Mutating a minibinder against Gordonia TetR

The target was the regulatory protein TetR from Gordonia.

Target sequence: MIRCAADLIARDGVAGTSIGDVLAAAGAARGSVYYYFPGGRSELMAEAVRHAGEEFGAELNRARRLPVVRAIGAIAAIWRSRLLVTDFAAGCPIAAGAQARGSDPEAAAAAEEVFLQWNHLLSARLREEDFDDRRAEELADSILSGIEGAVVLCRARRSVEPLDGMVAHLRELAGRRTASPSADRERPEASDDFGGDRAGDPSLG

Starting binder sequence: DDDDEELEAEAEEIDAGLSDEEKARKRKILKEVFDDNWKQYKKQDDALGLGGDDDEELEKELKKLMKRAPNFHRKLL

Computed backbone of the complex, before any changes:
Amino acid sequence: MIRCAADLIARDGVAGTSIGDVLAAAGAARGSVYYYFPGGRSELMAEAVRHAGEEFGAELNRARRLPVVRAIGAIAAIWRSRLLVTDFAAGCPIAAGAQARGSDPEAAAAAEEVFLQWNHLLSARLREEDFDDRRAEELADSILSGIEGAVVLCRARRSVEPLDGMVAHLRELAGRRTASPSADRERPEASDDFGGDRAGDPSLG
Amino acid sequence: DDDDEELEAEAEEIDAGLSDEEKARKRKILKEVFDDNWKQYKKQDDALGLGGDDDEELEKELKKLMKRAPNFHRKLL
Repeated sequence: MIRCAADLIARDGVAGTSIGDVLAAAGAARGSVYYYFPGGRSELMAEAVRHAGEEFGAELNRARRLPVVRAIGAIAAIWRSRLLVTDFAAGCPIAAGAQARGSDPEAAAAAEEVFLQWNHLLSARLREEDFDDRRAEELADSILSGIEGAVVLCRARRSVEPLDGMVAHLRELAGRRTASPSADRERPEASDDFGGDRAGDPSLG
Repeated sequence: DDDDEELEAEAEEIDAGLSDEEKARKRKILKEVFDDNWKQYKKQDDALGLGGDDDEELEKELKKLMKRAPNFHRKLL
């Protein structure tokens, strides 16, 4: 039931998702929504957004094992696959939840939680690659907003070109930042004991 | 490994409701989409000067991501 709701939300939005279509897709009886979700439709939609967020979050975590320039391409491949397989009918269910704050505030709150978690994961990964805090936050925002915005254009145009172009730009941008040296990495002089750093070799500090 | 077992369990649950014809159609579509994804990813990777020595590892990572896609594609059929 939750996965079917998430799929329909990704296609039609939260407000455009019929409970009847969710029940039919899941092979469930009409009364079963309140049986499994005592909060009714609002709970079902919020849990669907949250569940989709967990699934994409797991894929985001897997892609983080790669260098960030390659991880951006791998993350984009998830959305590129989804667009192609659905003939551009499905977008991001989390973005759909975020756009539903007026009609479905619980779904929007779930989407907020998911996007905050995704931003945290990306920013943390970028800091591990020696981006400073400000630049890590800026690039994490650029990756998420760029891909989400490109998916909207892909759906509108029925073409992956907006996504392919955005990904090439984001990978190039991350590559220029990755090429900038971390100032501390191998500066023997600068690490000359500003108060007991933990360098292995004194020259690396 | 744990991720792979979890993905396989989810794919089997989805496929349990599919006929042999539906499974074959789904497999064909996923293969076509993977080939197109790999072509584009490799093209961009080469343009950035990154390809070559680790292509097999990159292809494996993309295949793992595509295996998760069955949860989003069950309505193709």

All structures and effects on binding were computed rather than measured, and may be mistaken.

1. The first round paired I29T with L30F, which was predicted to weaken binding greatly. In the starting design, both residues sat on binder helix 2 and only grazed target V85. The mutant could not be placed reliably on the target, so its contacts offered no explanation, and neither mutation could be singled out. The starting design was kept.

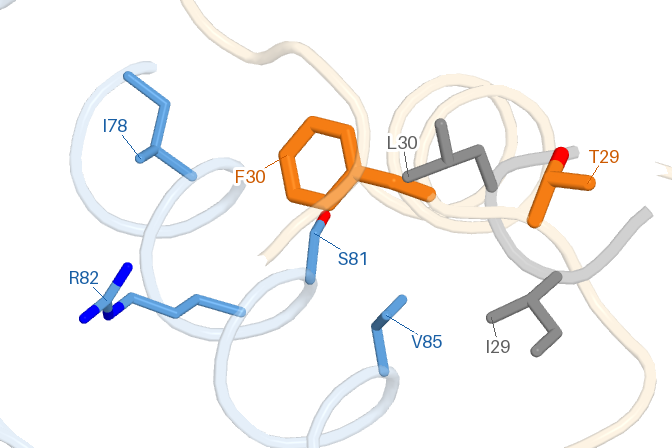
I29T and L30F near target S81, R82 and V85, with old side chains in gray, new ones in orange and target residues in blue. Only one of the repeated predictions is pictured each time, with dashes for its possible hydrogen bonds; the description keeps to bonds found in a majority of the models.

2. With Y41F in place, modelled binding was stronger than for the starting design. On helix 2, the tyrosine had hydrogen-bonded to the backbone of target R70 and rested against target G73. The phenylalanine packed against both, while binder D3 lost its salt bridge to target R62. This spot apparently suited a plain aromatic ring better than one with a hydroxyl, which is costly to remove from water. Y41F was carried forward.

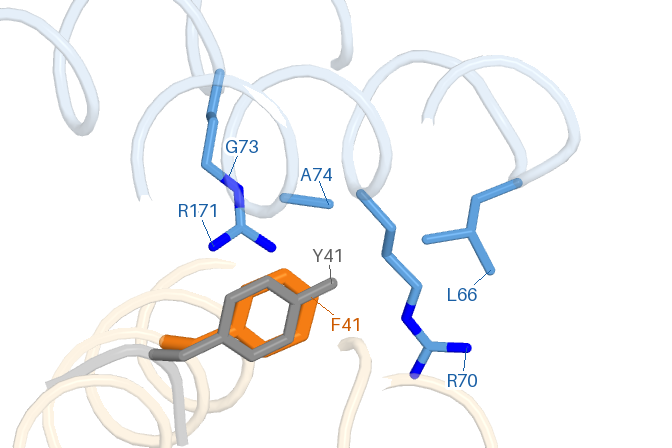
Y41F among target L66, R70, G73, A74 and R171.

3. D36S was expected to leave the binder about as potent as the best design so far. The helix 2 aspartate had formed a salt bridge with target R80, and serine replaced it with hydrogen bonds to the same residue. A negative charge therefore seemed dispensable here. D36 was retained.

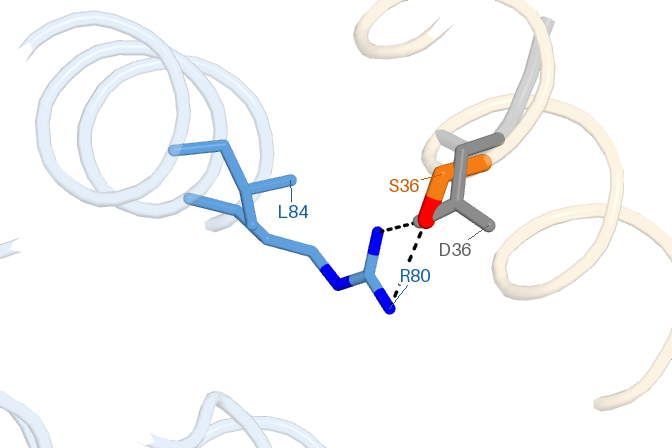
D36S beside target R80 and L84.

4. The affinity of the F41Y and L48D variant was estimated to be lower than that of the best design so far. The restored tyrosine hydrogen-bonded to target R70. Further along helix 2, position 48 traded packing against target R171 and E172 for a salt bridge to R171, and the binder shifted on the target. Round 2 suggested that the tyrosine contributed to the loss, but the aspartate's share was unresolved. Both were dropped.

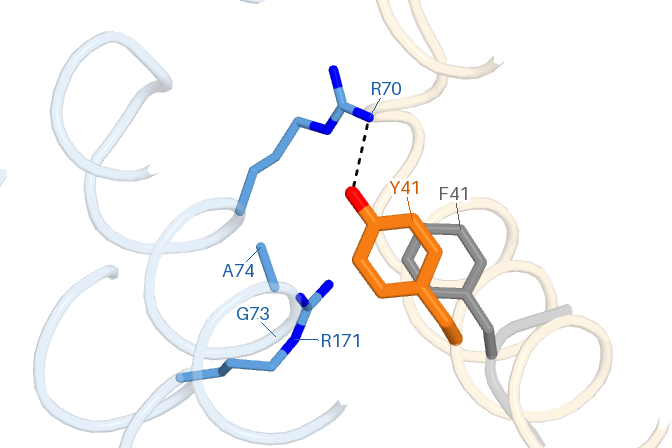
F41Y with target R70, G73, A74 and R171.

5. The prediction for D36F placed it below the best design so far. The salt bridge to target R80 gave way to packing against target R80, L84 and V160, while other contacts disappeared, including that of binder F72 with target F56. Since serine had been tolerated, the bulky ring was a likelier cause than the missing charge. The mutation was discarded.

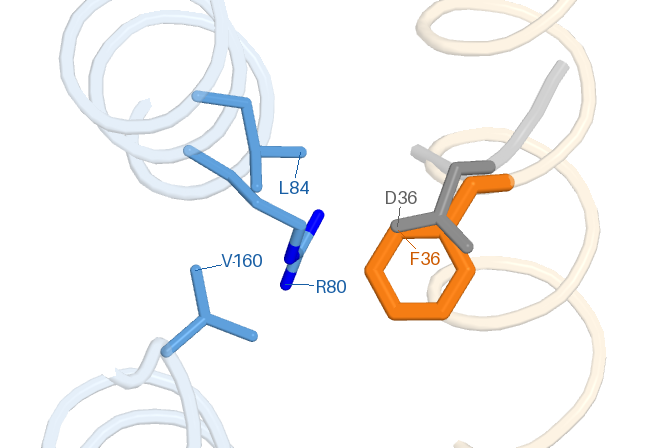
D36F with target R80, L84 and V160.

6. Next came F41M with H73A, a pair that worsened computed binding. Methionine kept the contact with target G73 but not with target R70. On helix 3, the histidine had hydrogen-bonded to the backbone of target I78 and lain against target S81 and R82, whereas alanine only brushed target D7. Both sites lost contacts, so either could have been responsible, and the pair was set aside.

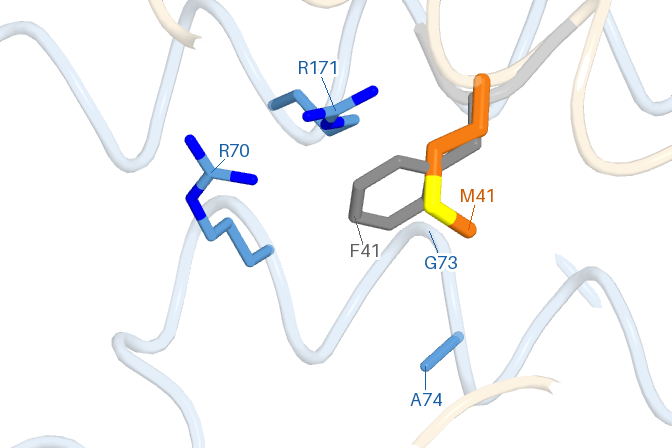
F41M near target R70, G73, A74 and R171.

7. With L62R in place, predicted binding was far weaker than for the best design so far. The helix 3 leucine had packed against target A74. The arginine instead brought a positive charge close to target R70, and binder F41 lost its contact with that residue. Charge repulsion and the loss of a nonpolar contact probably both contributed. The leucine stayed.

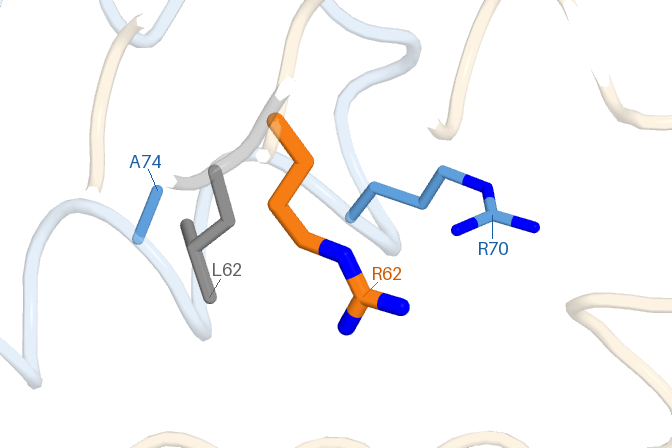
Binder mutation L62R beside target R70 and A74.

8. F41D was predicted to make the binder much less potent than the best design so far. The ring had lain against target R70 and G73, and with aspartate no dependable bound arrangement emerged. A short, charged side chain was presumably a poor substitute where a nonpolar ring had covered the target helix. Binder F41 was kept.

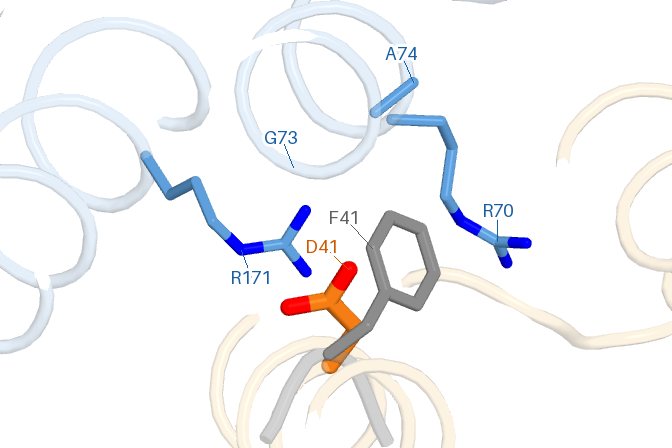
F41D with target R70, G73, A74 and R171.

9. The estimated affinity of the Q40E variant was close to that of the best design so far. Like the glutamine before it, this helix 2 glutamate packed against target R80 and D164. Its charge now lay near the like charge of D164, a cost that the positive R80 may have offset. It was not adopted.

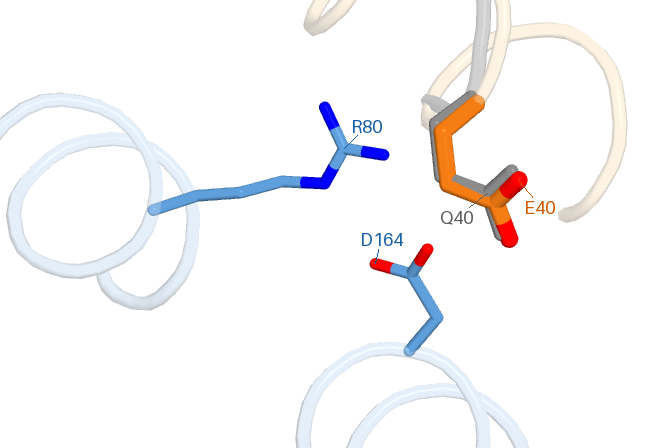
Q40E beside target R80 and D164.

10. Modelling put D45R far below the best design so far. The helix 2 aspartate had formed salt bridges with target R70 and R171, while the arginine made only glancing contact with R171. Placing a positive side chain by these target arginines probably turned attraction into repulsion. The mutation was rejected.

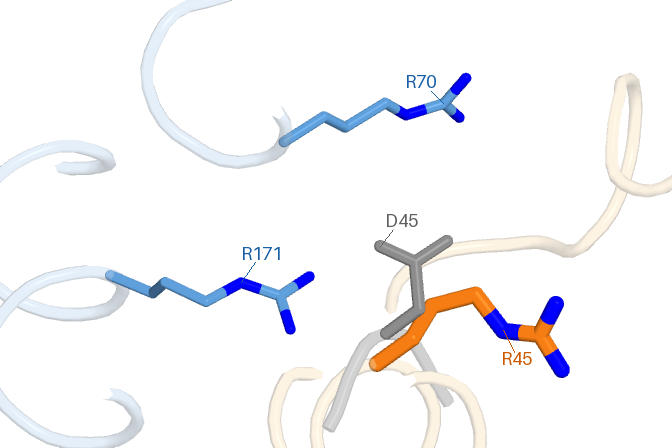
D45R with target R70 and R171.

11. This round tested P70A, which improved predicted binding. The proline on binder helix 3 had made no consistent contact, and the alanine scarcely reached target S81, so direct contacts did not explain the gain. Proline lacks the backbone NH that helices use for hydrogen bonding, and replacing it may have let the helix settle better. Elsewhere, binder D45 and L62 gained packing against target R70, although binder V33 and N37 lost some of their packing. P70A was carried forward with Y41F.

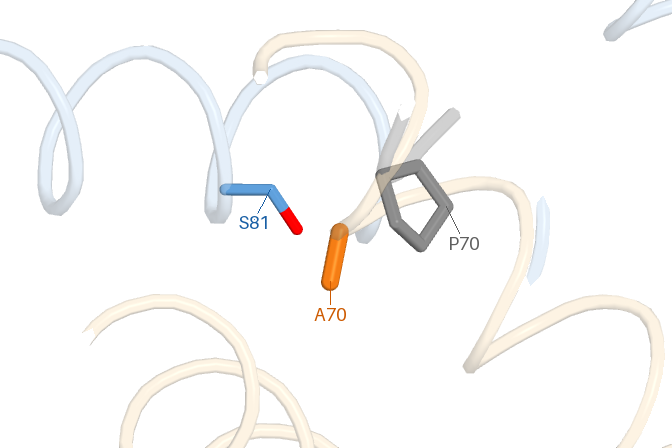
Binder mutation P70A near target S81.

12. With V33I in place, computed binding was about the same as for the best design so far. The helix 2 valine had touched target S81 and L84, and the larger isoleucine also reached target V85. The added contact brought no clear benefit, so the valine remained.

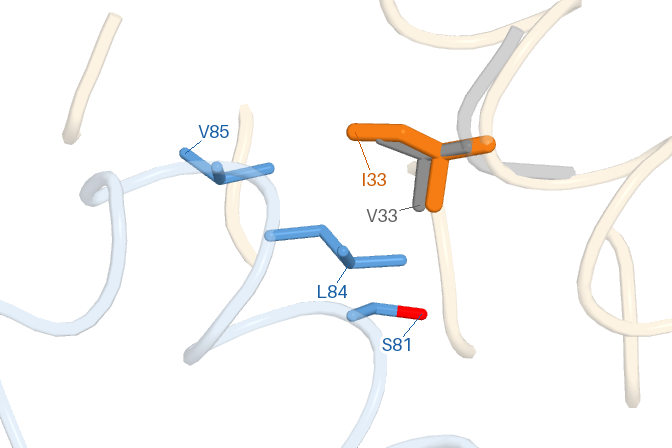
V33I with target S81, L84 and V85.

13. D45F and H73A together left the binder's expected potency near that of the best design so far. Phenylalanine still packed against target R70 but gave up the salt bridges to it and to target R171. Alanine lost the hydrogen bond to target I78 yet, unlike in round 6, stayed against target S81, R82 and V85. The salt bridges thus appeared dispensable in this pairing, though one mutation could have masked a cost of the other. The variant was not kept.

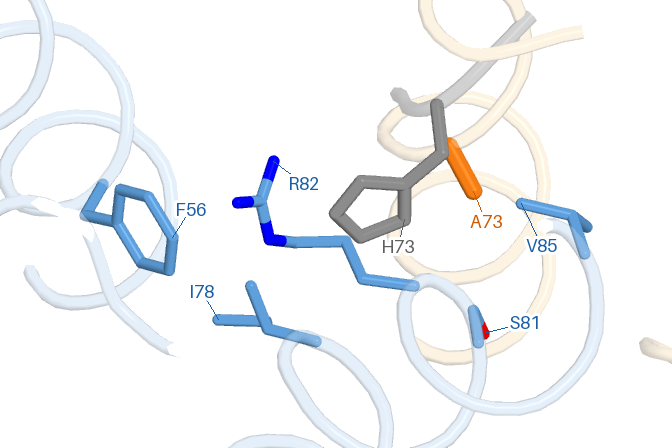
H73A among target F56, I78, S81, R82 and V85.

14. The Q40A and H73N variant had an estimated affinity similar to that of the best design so far. Alanine largely withdrew from target R80 and D164. Asparagine preserved the hydrogen bond to the backbone of target I78 and added others to target S81 and R82, while binder N37 lost its own bond to S81. The gains and losses may have cancelled, or each may have mattered little. Neither mutation was retained.

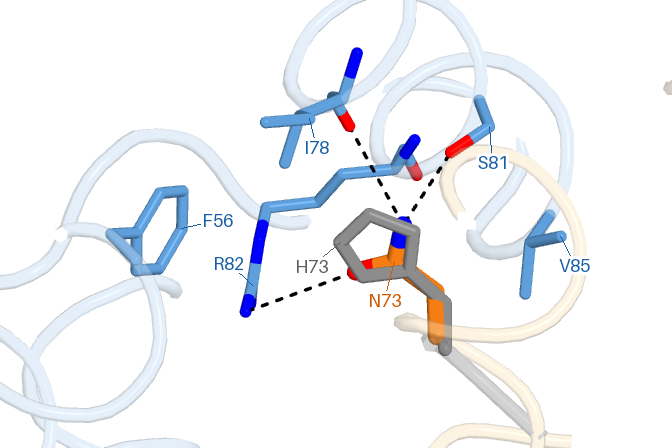
H73N with target I78, S81, R82 and V85.

15. The calculation ranked E6D with F72V below the best design so far. Position 6, on helix 1, had no persistent target contact before or after. On helix 3, F72 had packed against target E55, F56, E59 and I78, whereas valine merely skimmed target R3 and E55. Loss of the large ring was the more plausible cause, although it was not tested alone. Both mutations were dropped.

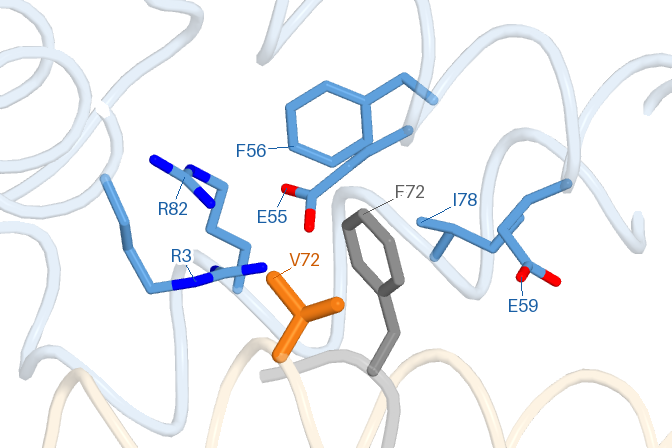
F72V near target R3, E55, F56, E59 and I78.

16. D45E was then combined with H73A, which strengthened modelled binding. Glutamate kept the salt bridges to target R70 and R171, and alanine lay against target S81, R82 and V85 without the histidine's hydrogen bond. Along helix 3, binder E61, L65 and R68 gained packing with target L66, A74 and E59, respectively. This variant differed from that of round 13 only at position 45, so glutamate was favored over phenylalanine, plausibly for its charge. How the gain over the best design so far divided between D45E and H73A was unresolved. Both were carried forward.

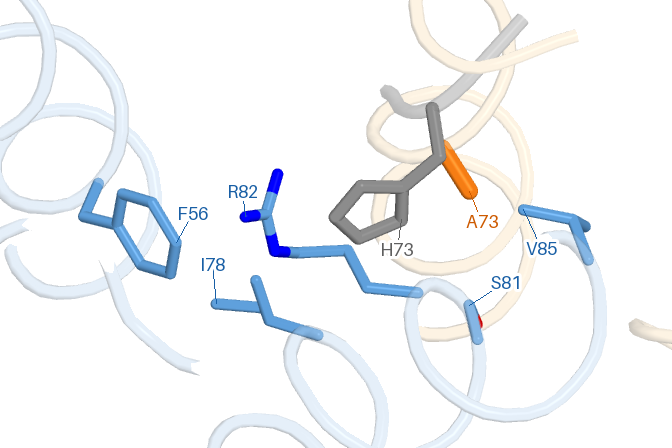
H73A beside target F56, I78, S81, R82 and V85.

17. With D36E in place, predicted binding roughly matched that of the best design so far. The longer acid lost the salt bridge to target R80 and only lightly touched that residue and target L84. As in round 3, the bridge seemed to contribute little. D36 was left unchanged.

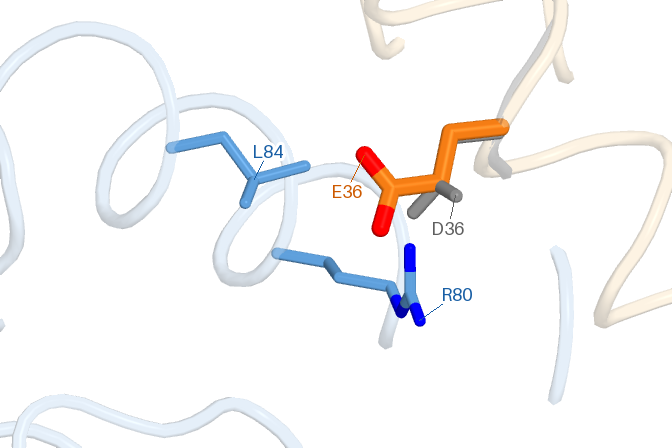
D36E near target R80 and L84.

18. A69M was expected to give much the same potency as the best design so far. The helix 3 alanine had packed against target A77 and I78, with its backbone hydrogen-bonded to target S81. Methionine kept the packing and reached target E59, but the hydrogen bond was lost, as was the packing of binder E45 and L50 against target R70. The larger side chain appeared to trade some contacts for others, and it was not adopted.

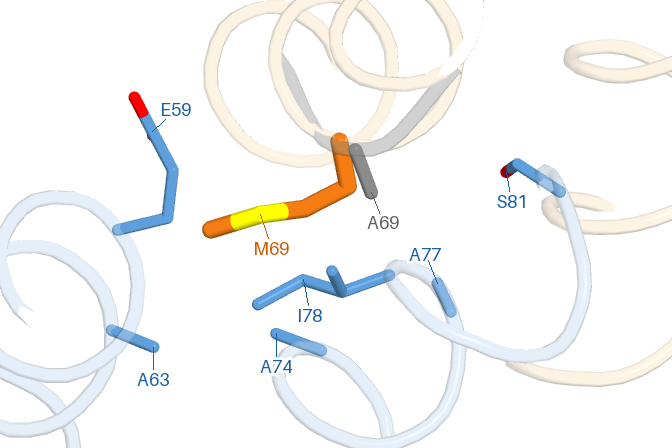
A69M with target E59, A77, I78 and S81.

The best design overall came from round 16 and carried Y41F, D45E, P70A and H73A. Its predicted binding was far better than that of the starting design, and its interface was modelled with confidence.

Final binder sequence: DDDDEELEAEAEEIDAGLSDEEKARKRKILKEVFDDNWKQFKKQEDALGLGGDDDEELEKELKKLMKRAANFARKLL

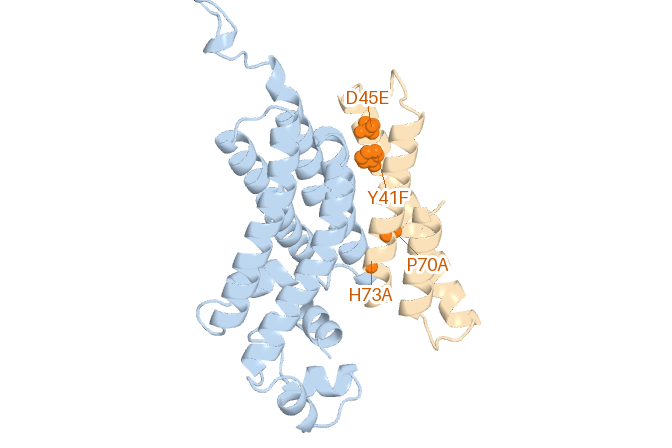
The whole final complex, with the target in pale blue, the binder in pale orange and the side chains changed by Y41F, D45E, P70A and H73A as orange spheres.

The predictions favored a binder whose helices 2 and 3 met the region around target R70, G73, A74 and R171 with nonpolar packing and a complementary charge. At binder position 41, phenylalanine did better than tyrosine and far better than aspartate. Leucine suited position 62, and an acid able to bridge target R70 and R171 suited position 45. Further along helix 3, the models preferred alanine to proline at 70, accepted alanine at 73 in the final combination, and appeared to favor a large ring at 72 against target F56 and I78. Binder positions 33, 36, 40 and 69 also touched the target but tolerated substitutions, and extra contacts there brought no predicted gain.

The changes to avoid, by these predictions, were arginine at binder position 45 or 62, near the target's own arginines, aspartate at 41 and a bulky ring at 36. The pairs I29T with L30F, F41Y with L48D, F41M with H73A, and E6D with F72V were also disfavored, the first strongly so even though the original residues had hardly touched the target.